A helical minibinder against RuvC

The starting design is a 63-residue minibinder that lays its second and third helices against the target, the crossover junction endodeoxyribonuclease RuvC from an unclassified Candidatus Omnitrophota bacterium.

Target sequence (possibly one domain of the protein): MTKKIILGLDPGTCITGYGIISVEREITVKDVGVVKPPSGLPMPERIHRIYVFLEELVEKHRPQTAVLEKLYAHALHPATAPVIGHVRGVICLLCMQKKIELIEYSVKRVRQNLTGNGNATKEQTRQFVCGQLGLDAATLTLDASDALALALGYVNMNSAVTAGDAQEGSRRPQR

Starting design: DIIKELRKMFKKVRKALKKAKGKSKNAKRMLKFLKKEFKKNLKDPKYLKMLISHLKMMMRRAQ

Predicted complex (target, then binder):
């Protein structure tokens, strides 16, 4: 079985959550946490610190795929939308530079695939993430948990698609 | 009765995981976690339905 490294990213205005999982026979967590530039820094400096951290993270782990929460305009406050856009722009550039495939999923779709309920709460989702990965929920922030959830959601959705949820069990052989 | 359905689903998933090639720590941990959540939430039908949905997903993956 080929090893696959997936990076989950949950960018916010102040905190960006990240999670790295390795997918072989089992799914294991390679790294997880948050990057939080000091408050009060000018936006270019905050963006630079996030970029430097993420560049080091991807250099260390060399993921093939990065998974990001799909952005919805109606869910953003006008004062925070540009900040989140700047962080997401950095992620896009880094992924292109490092030849990392960038995938976006809605929160609802990820939660459905992780818990069986697209309307699961953040807390319920964290419990399921920790339950699957053998992590202690008390030590995992919600931002970091959301990042891992994105990575796990990708694995679930690609396993279902690759397993041929459109082609599996077909009595007709695939030519 | 949702509690009866859950007990049946836990049995089915457990059997499927035993038959699956290779040991999956992730799946075994998840089953143990779901069993604990079942016992903690016996009076919450919406949450129990979520557990059934997840067990169905685990069955599909084990097969």
């Amino acid at each position: 079985m080929t090893k696959k490294i997936i990076l989950g990213l949950d960018p916010g205005t102040c905190i960006t959550g990240y999670g790295i999982i390795s997918v072989e026979r089992e799914i294991t967590v390679k790294d997880v946490g948050v990057v939080k530039p000091p408050s009060g820094l000018p936006m270019p400096e905050r963006i630079h610190r996030i970029y430097v951290f993420l560049e080091e993270l991807v250099e260390k782990h060399r993921p093939q795929t990065a998974v990001l929460e799909k952005l919805y305009a109606h869910a953003l406050h006008p004062a925070t939308a540009p900040v989140i856009g700047h962080v997401r722009g950095v992620i896009c550039l880094l992924c292109m530079q490092k030849k990392i495939e960038l995938i976006e999923y809605s929160v609802k779709r990820v939660r459905q695939n992780l818990t069986g309920n697209g309307n699961a709460t953040k807390e319920q989702t964290r419990q399921f993430v920790c339950g699957q990965l053998g992590l202690d929920a008390a030590t995992l922030t919600l931002d970091a948990s959301d990042a891992l959830a994105l990575a796990l959601g990708y694995v679930n959705m690609n396993s279902a698609v690759t397993a041929g949820d459109a082609q599996e069990g077909s009595r007709r052989p695939q030519r | 009765d949702i509690i009866k359905e859950l007990r049946k689903m836990f049995k089915k998933v457990r059997k499927a995981l035993k038959k699956a090639k290779g040991k999956s720590k992730n799946a075994k941990r998840m089953l143990k976690f779901l069993k604990k959540e079942f016992k903690k939430n016996l009076k919450d039908p919406k949450y129990l339905k979520m557990l059934i949905s997840h067990l169905k997903m685990m069955m599909r993956r084990a097969q």

On binder helix 2, Lys25 and Asn26 meet the target's Glu26 and Ile27, while Arg29, Met30, Phe33 and Leu34 lie along the target stretch from Gln127 to Gly134. Helix 3 reaches target residues Asn113 to Asn117, Gln124, Phe128 and Asn156. All structures and binding outcomes here are predictions, with no experimental affinity data behind them. Each candidate is made from the incumbent, the best design so far, and compared with it. Edits always refer to binder residues.

1. Met50Tyr replaces a helix 3 methionine that rests against the target's Thr115, Asn117 and Phe128. The candidate is predicted to bind worse, and the starting design remains the incumbent. No reliable placement emerges for it. A rigid aromatic ring may fit poorly in a space that flexible methionine can follow.

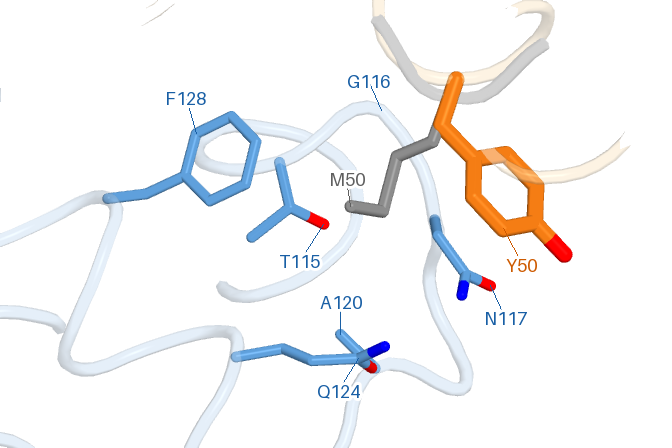
Met50Tyr near target Thr115, Asn117 and Phe128, with the old side chain in gray, the new one in orange and target residues in blue. In every panel, a dashed line is a polar contact in that particular model; only those that persist from model to model count as bonds in the text.

2. His54Val changes a helix 3 histidine that hydrogen-bonds to the backbone of target Leu114 and touches Phe128. The calculation favors the edit, which is carried forward. Val54 gives up the hydrogen bond and sits against target Thr115 and Phe128. Binder Leu51 now reaches Phe128 too, while binder Met30 loses touch with target Gly131. A compact nonpolar side chain probably lets the helix settle around the phenyl ring, which seems to be worth more than the polar bond.

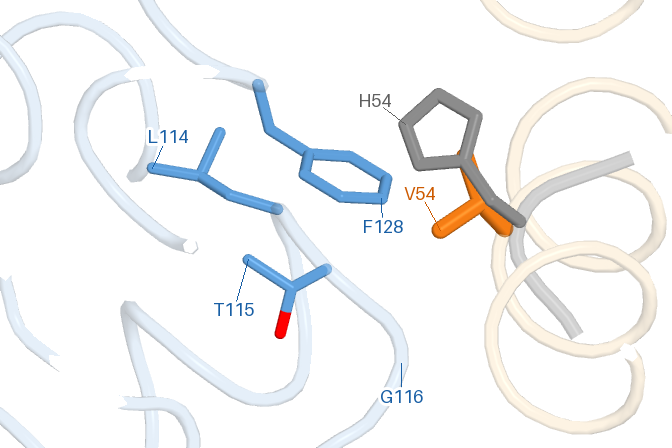
His54Val beside target Leu114, Thr115 and Phe128.

3. Asn26Phe/Arg29Pro alters helix 2. Asn26 touches target Glu26 and Ile27 and hydrogen-bonds to the backbones of Ile27 and Gln132. Arg29 lies over target Gly131, Leu133 and Gly134 and also bonds to the Gln132 backbone. This candidate is expected to be a far weaker binder, and its position on the target is uncertain. Neither new side chain can make those hydrogen bonds, and proline tends to break helices, but the pair does not show how much each edit costs.

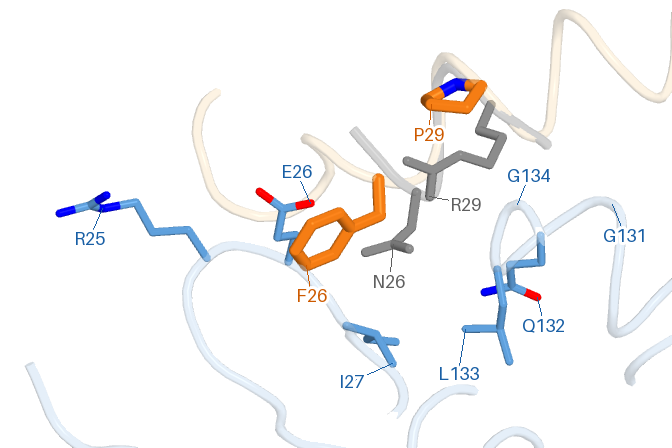
Asn26Phe/Arg29Pro laid onto the incumbent's pose, near target Glu26, Ile27 and Gly131 to Gly134.

4. Asn26Asp/Met30Ala swaps the same asparagine for an acid and shortens Met30, which contacts target Phe128 and Gln132. The calculation strongly disfavors the pair and finds no dependable arrangement. Aspartate cannot donate a side-chain hydrogen bond to a backbone carbonyl, and it brings negative charge near target Glu26. Alanine may leave a gap. Either edit or both could be responsible.

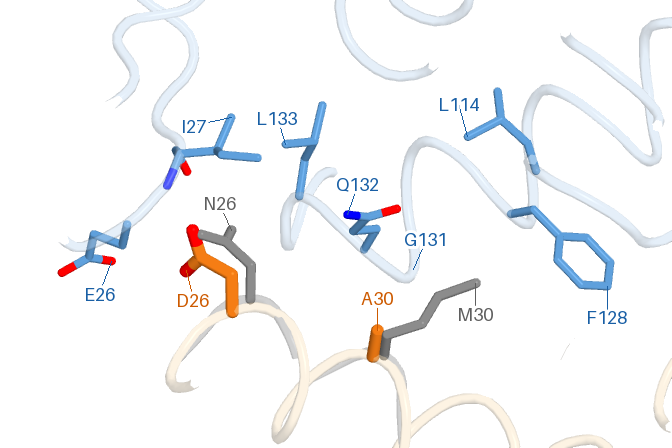
Asn26Asp/Met30Ala laid onto the incumbent's pose, near target Glu26, Ile27, Phe128 and Gln132.

5. Ala20Asp puts a charge on helix 1, at a position with no consistent target contact. It is predicted to be harmful. Asp20 also stays clear of the target, and the distant contact between binder Arg61 and target Asn156 disappears. The contacts do not explain the result, though aspartate is a poorer helix former than alanine and might unsettle the fold.

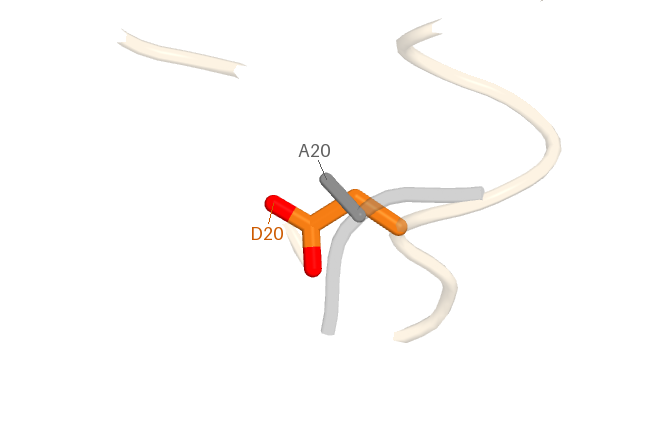
Ala20Asp, with the old binder laid onto the new pose and no target residue close enough to draw.

6. Phe33Tyr adds a hydroxyl to the helix 2 ring that covers target Gln127, Phe128 and Gly131. Predicted binding is much worse, and the complex cannot be modelled with confidence. Glycine has no side chain, so it leaves a flat spot on the target helix where a ring can lie close. The hydroxyl may be forced into this snug contact without a hydrogen-bonding partner.

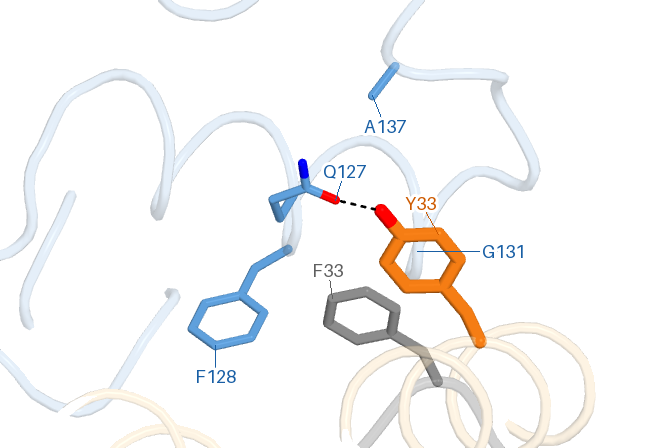
Phe33Tyr near target Gln127, Phe128 and Gly131.

7. Arg29Phe exchanges the arginine that spans target Gly131, Leu133 and Gly134 and bonds to the Gln132 backbone. The edit is strongly disfavored by the calculation, with no clear binding geometry. These target residues lie where a helix ends and backbone carbonyls are typically exposed. A long, positively charged side chain probably suits that setting better than a nonpolar one.

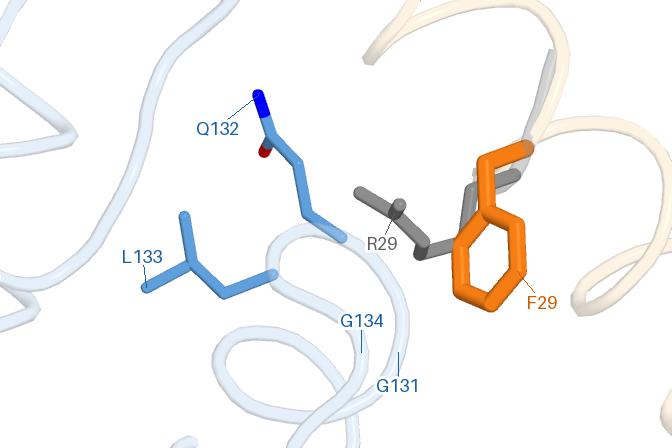
Arg29Phe laid onto the incumbent's pose, beside target Gly131 to Gly134.

8. Lys25Glu reverses the charge of a helix 2 residue that leans on target Glu26. It is predicted to be harmless but no help, so the incumbent stays. Glu25 keeps the contact and hydrogen-bonds to Glu26 through its own backbone. That bond is open to either side chain, which may be why two neighboring acids carry no evident penalty.

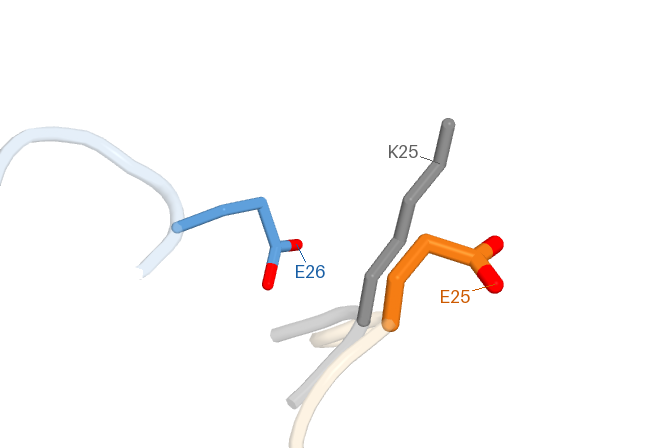
Lys25Glu next to target Glu26.

9. Phe33Lys puts a flexible, charged chain in place of the ring over target Gln127, Phe128 and Gly131. A much weaker binder is expected, and its docking is unresolved. Lysine offers no broad face to lay on this patch and, like tyrosine, ends in a polar group that may be costly to bury.

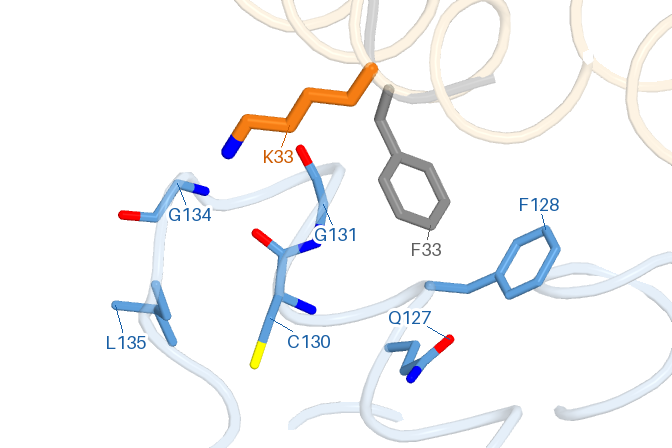
Phe33Lys laid onto the incumbent's pose, near target Gln127, Phe128 and Gly131.

10. Asn26Leu replaces the amide that bonds to the backbones of target Ile27 and Gln132 with a hydrocarbon of similar size. The candidate is predicted to bind far worse and has no trustworthy placement. Since the bulk changes little, the likely loss is the amide's hydrogen bonding.

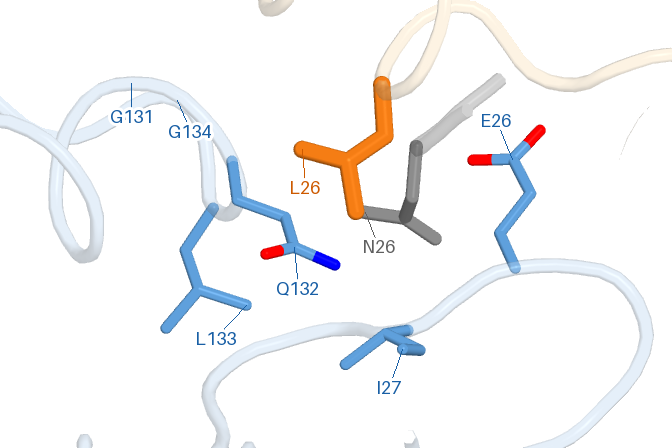
Asn26Leu among target Glu26, Ile27 and Gln132.

11. Met30Glu places an acid where methionine touches target Phe128 and Gln132. The calculation heavily disfavors it and leaves the binding mode in doubt. Glutamate has roughly methionine's reach, so the probable trouble is a negative charge partly shielded from water with no positive partner.

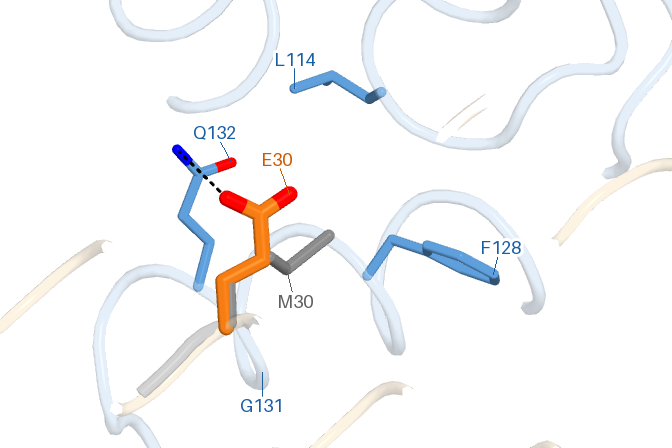
Met30Glu near target Phe128 and Gln132.

12. Asn26Phe, this time alone, changes the residue that meets target Glu26, Ile27 and Gln132. It is predicted to be very harmful, and no convincing complex forms in the model. The ring probably crowds the site as well as removing its hydrogen bonds. This edit could account for the outcome of candidate 3 by itself, so the separate effect of Arg29Pro is unknown.

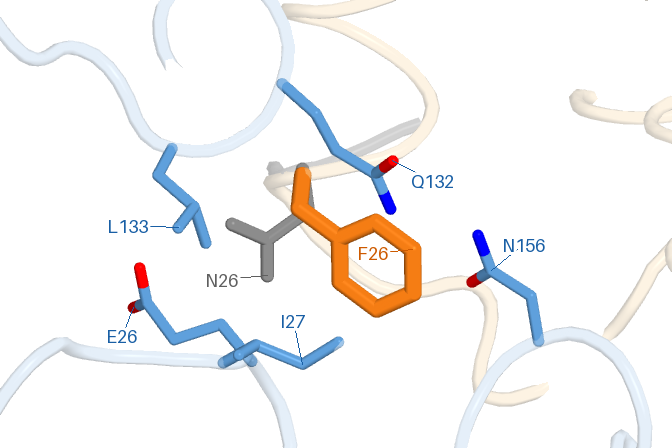
Asn26Phe laid onto the incumbent's pose, near target Glu26, Ile27 and Gln132.

13. Phe33Trp/Ser53Asn enlarges the ring over target Gln127, Phe128 and Gly131 and changes a helix 3 serine that now only touches target Gly116. The candidate is expected to be a stronger binder and becomes the incumbent, with both edits joining His54Val. Trp33 covers the same residues, and Asn53 adds a hydrogen bond to the Gly116 backbone. Binder Arg29 loses its Gly131 contact and its bond to Gln132, and binder Met30 leaves Phe128. A broader ring face and the added bond are both plausible gains, but neither edit is tested alone. The fit of tryptophan suggests that tyrosine's problem is its hydroxyl rather than overall size.

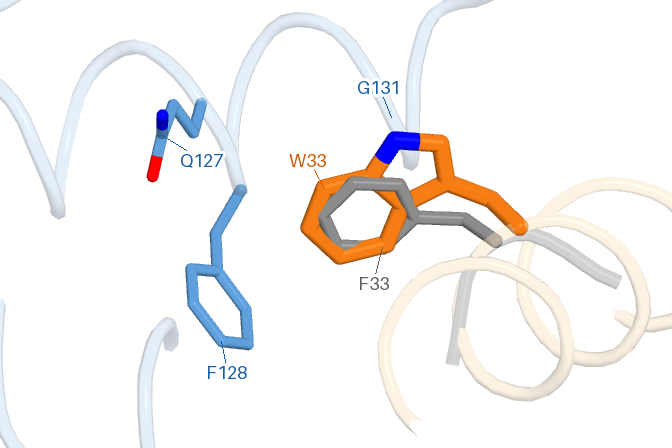
Phe33Trp against target Gln127, Phe128 and Gly131.

14. Met50Phe introduces a ring where methionine meets target Thr115, Asn117 and Phe128. The prediction is for much worse binding, without a well-defined pose. Both aromatic replacements lose ground here, with or without a hydroxyl, which points to shape as the likely obstacle.

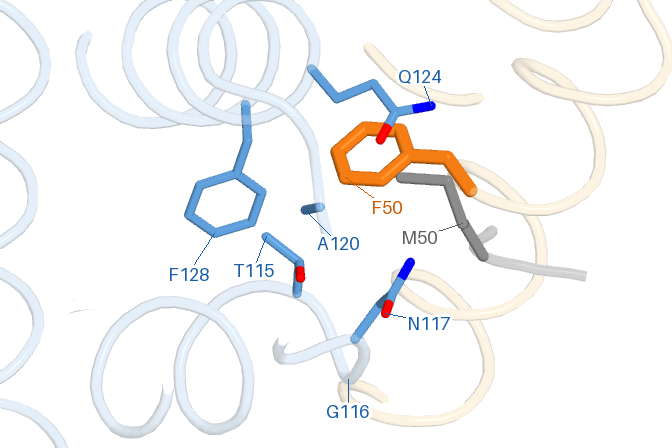
Met50Phe near target Thr115, Asn117 and Phe128.

15. Lys23Met changes a residue in the loop before helix 2 that only grazes target Arg25. The edit is strongly disfavored by the calculation. Met23 makes no lasting target contact, and the binder shifts. Binder Lys25 and Asn26 lose their packing against target Glu26 and Ile27, respectively. Binder Asn53 trades its bond to Gly116 for one to the Asn113 backbone and touches Thr115, while binder Arg29 regains its bond to Gln132. The looser hold near Ile27 may explain the decline, but the contacts do not show why this loop edit moves the binder.

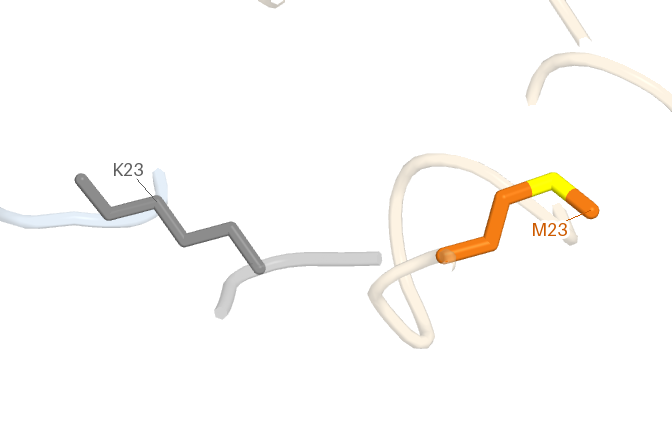
Lys23Met, with the old binder laid onto the new pose and no target residue near enough to show.

16. Arg29Leu/Asn53Glu replaces the arginine, now touching only target Gly134, and the asparagine bonded to the Gly116 backbone. Together they are predicted to be very harmful, and the binder's placement becomes unreliable. Leucine removes a positive charge from the end of the target helix, and glutamate's side chain cannot donate a hydrogen bond. Their separate effects are unknown.

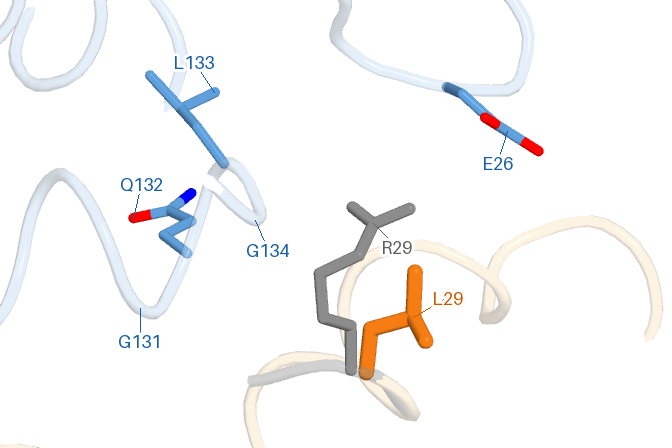
Arg29Leu laid onto the incumbent's pose, near target Gly131 to Gly134.

17. Asn26Ile puts a branched hydrocarbon where asparagine touches target Glu26 and Ile27 and bonds to the Ile27 backbone. This candidate is expected to be a far weaker binder, with no settled orientation. As with leucine and phenylalanine, nonpolar packing apparently cannot make up for the amide.

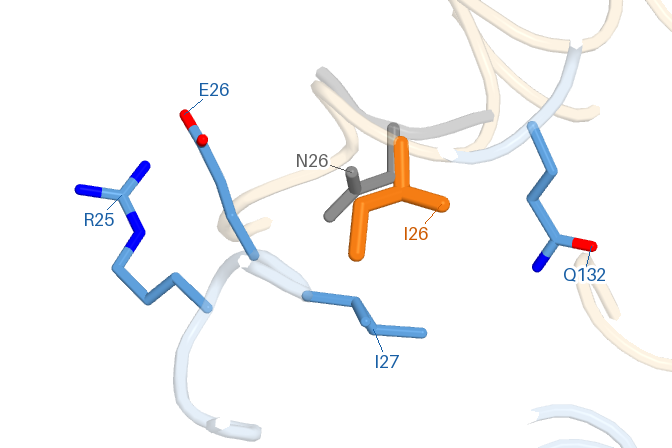
Asn26Ile laid onto the incumbent's pose, near target Glu26, Ile27 and Gln132.

18. Met30Gln changes a methionine whose only remaining contact is target Gln132. It is predicted to bind better and is carried forward. Gln30 rests against the same residue with no new hydrogen bond of its own, so the contacts do not explain the gain. With Trp33 present and this position no longer on Phe128, a neutral amide may suit the more polar surroundings. It also avoids the charge of glutamate, though that edit was made in an earlier incumbent.

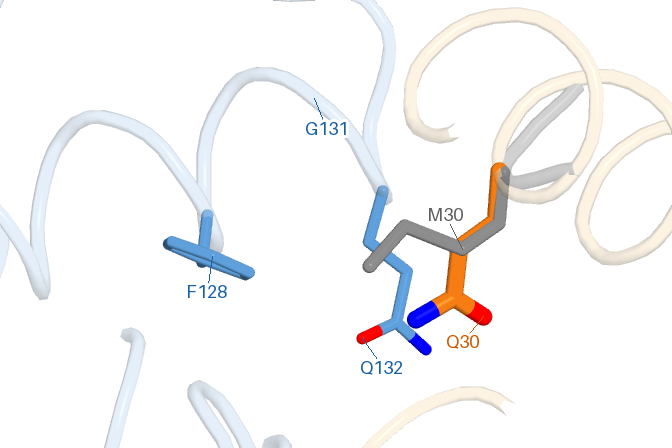
Met30Gln near target Phe128, Gly131 and Gln132.

The best design overall is candidate 18, which carries Met30Gln/Phe33Trp/Ser53Asn/His54Val. It is predicted to bind far better than the starting design, and its interface is modelled with confidence.

Final design: DIIKELRKMFKKVRKALKKAKGKSKNAKRQLKWLKKEFKKNLKDPKYLKMLINVLKMMMRRAQ

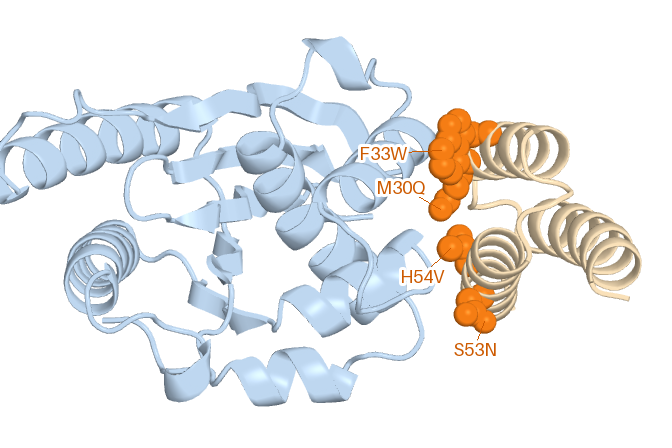
The whole final complex, with the target in pale blue, the binder in pale orange and the side chains that differ from the start as orange spheres.

Against this target, the predictions favor a largely nonpolar cluster around Phe128, made by binder Trp33, Tyr47, Met50, Leu51 and Val54. Position 33 appears to need a broad aromatic face over target Gly131, position 50 a flexible chain such as methionine, and position 54 does better with compact valine than with histidine. Binder Met57 and Arg61 extend the contact to target Asn113 and Asn156, but are not tested by any edit.

Around that cluster, the predictions favor neutral amides: binder Asn26 bonded to the Ile27 backbone, Gln30 against Gln132, and Asn53 bonded to the Gly116 backbone, the last supported only together with Trp33. Binder position 25 accepts either lysine or glutamate. The calculations argue against nonpolar residues at 26, tyrosine or lysine at 33, phenylalanine or tyrosine at 50, and glutamate at 30. They also favor keeping binder Arg29, Ala20 and Lys23, whose replacement is predicted to weaken binding even though they make little or no contact with the target in the final design.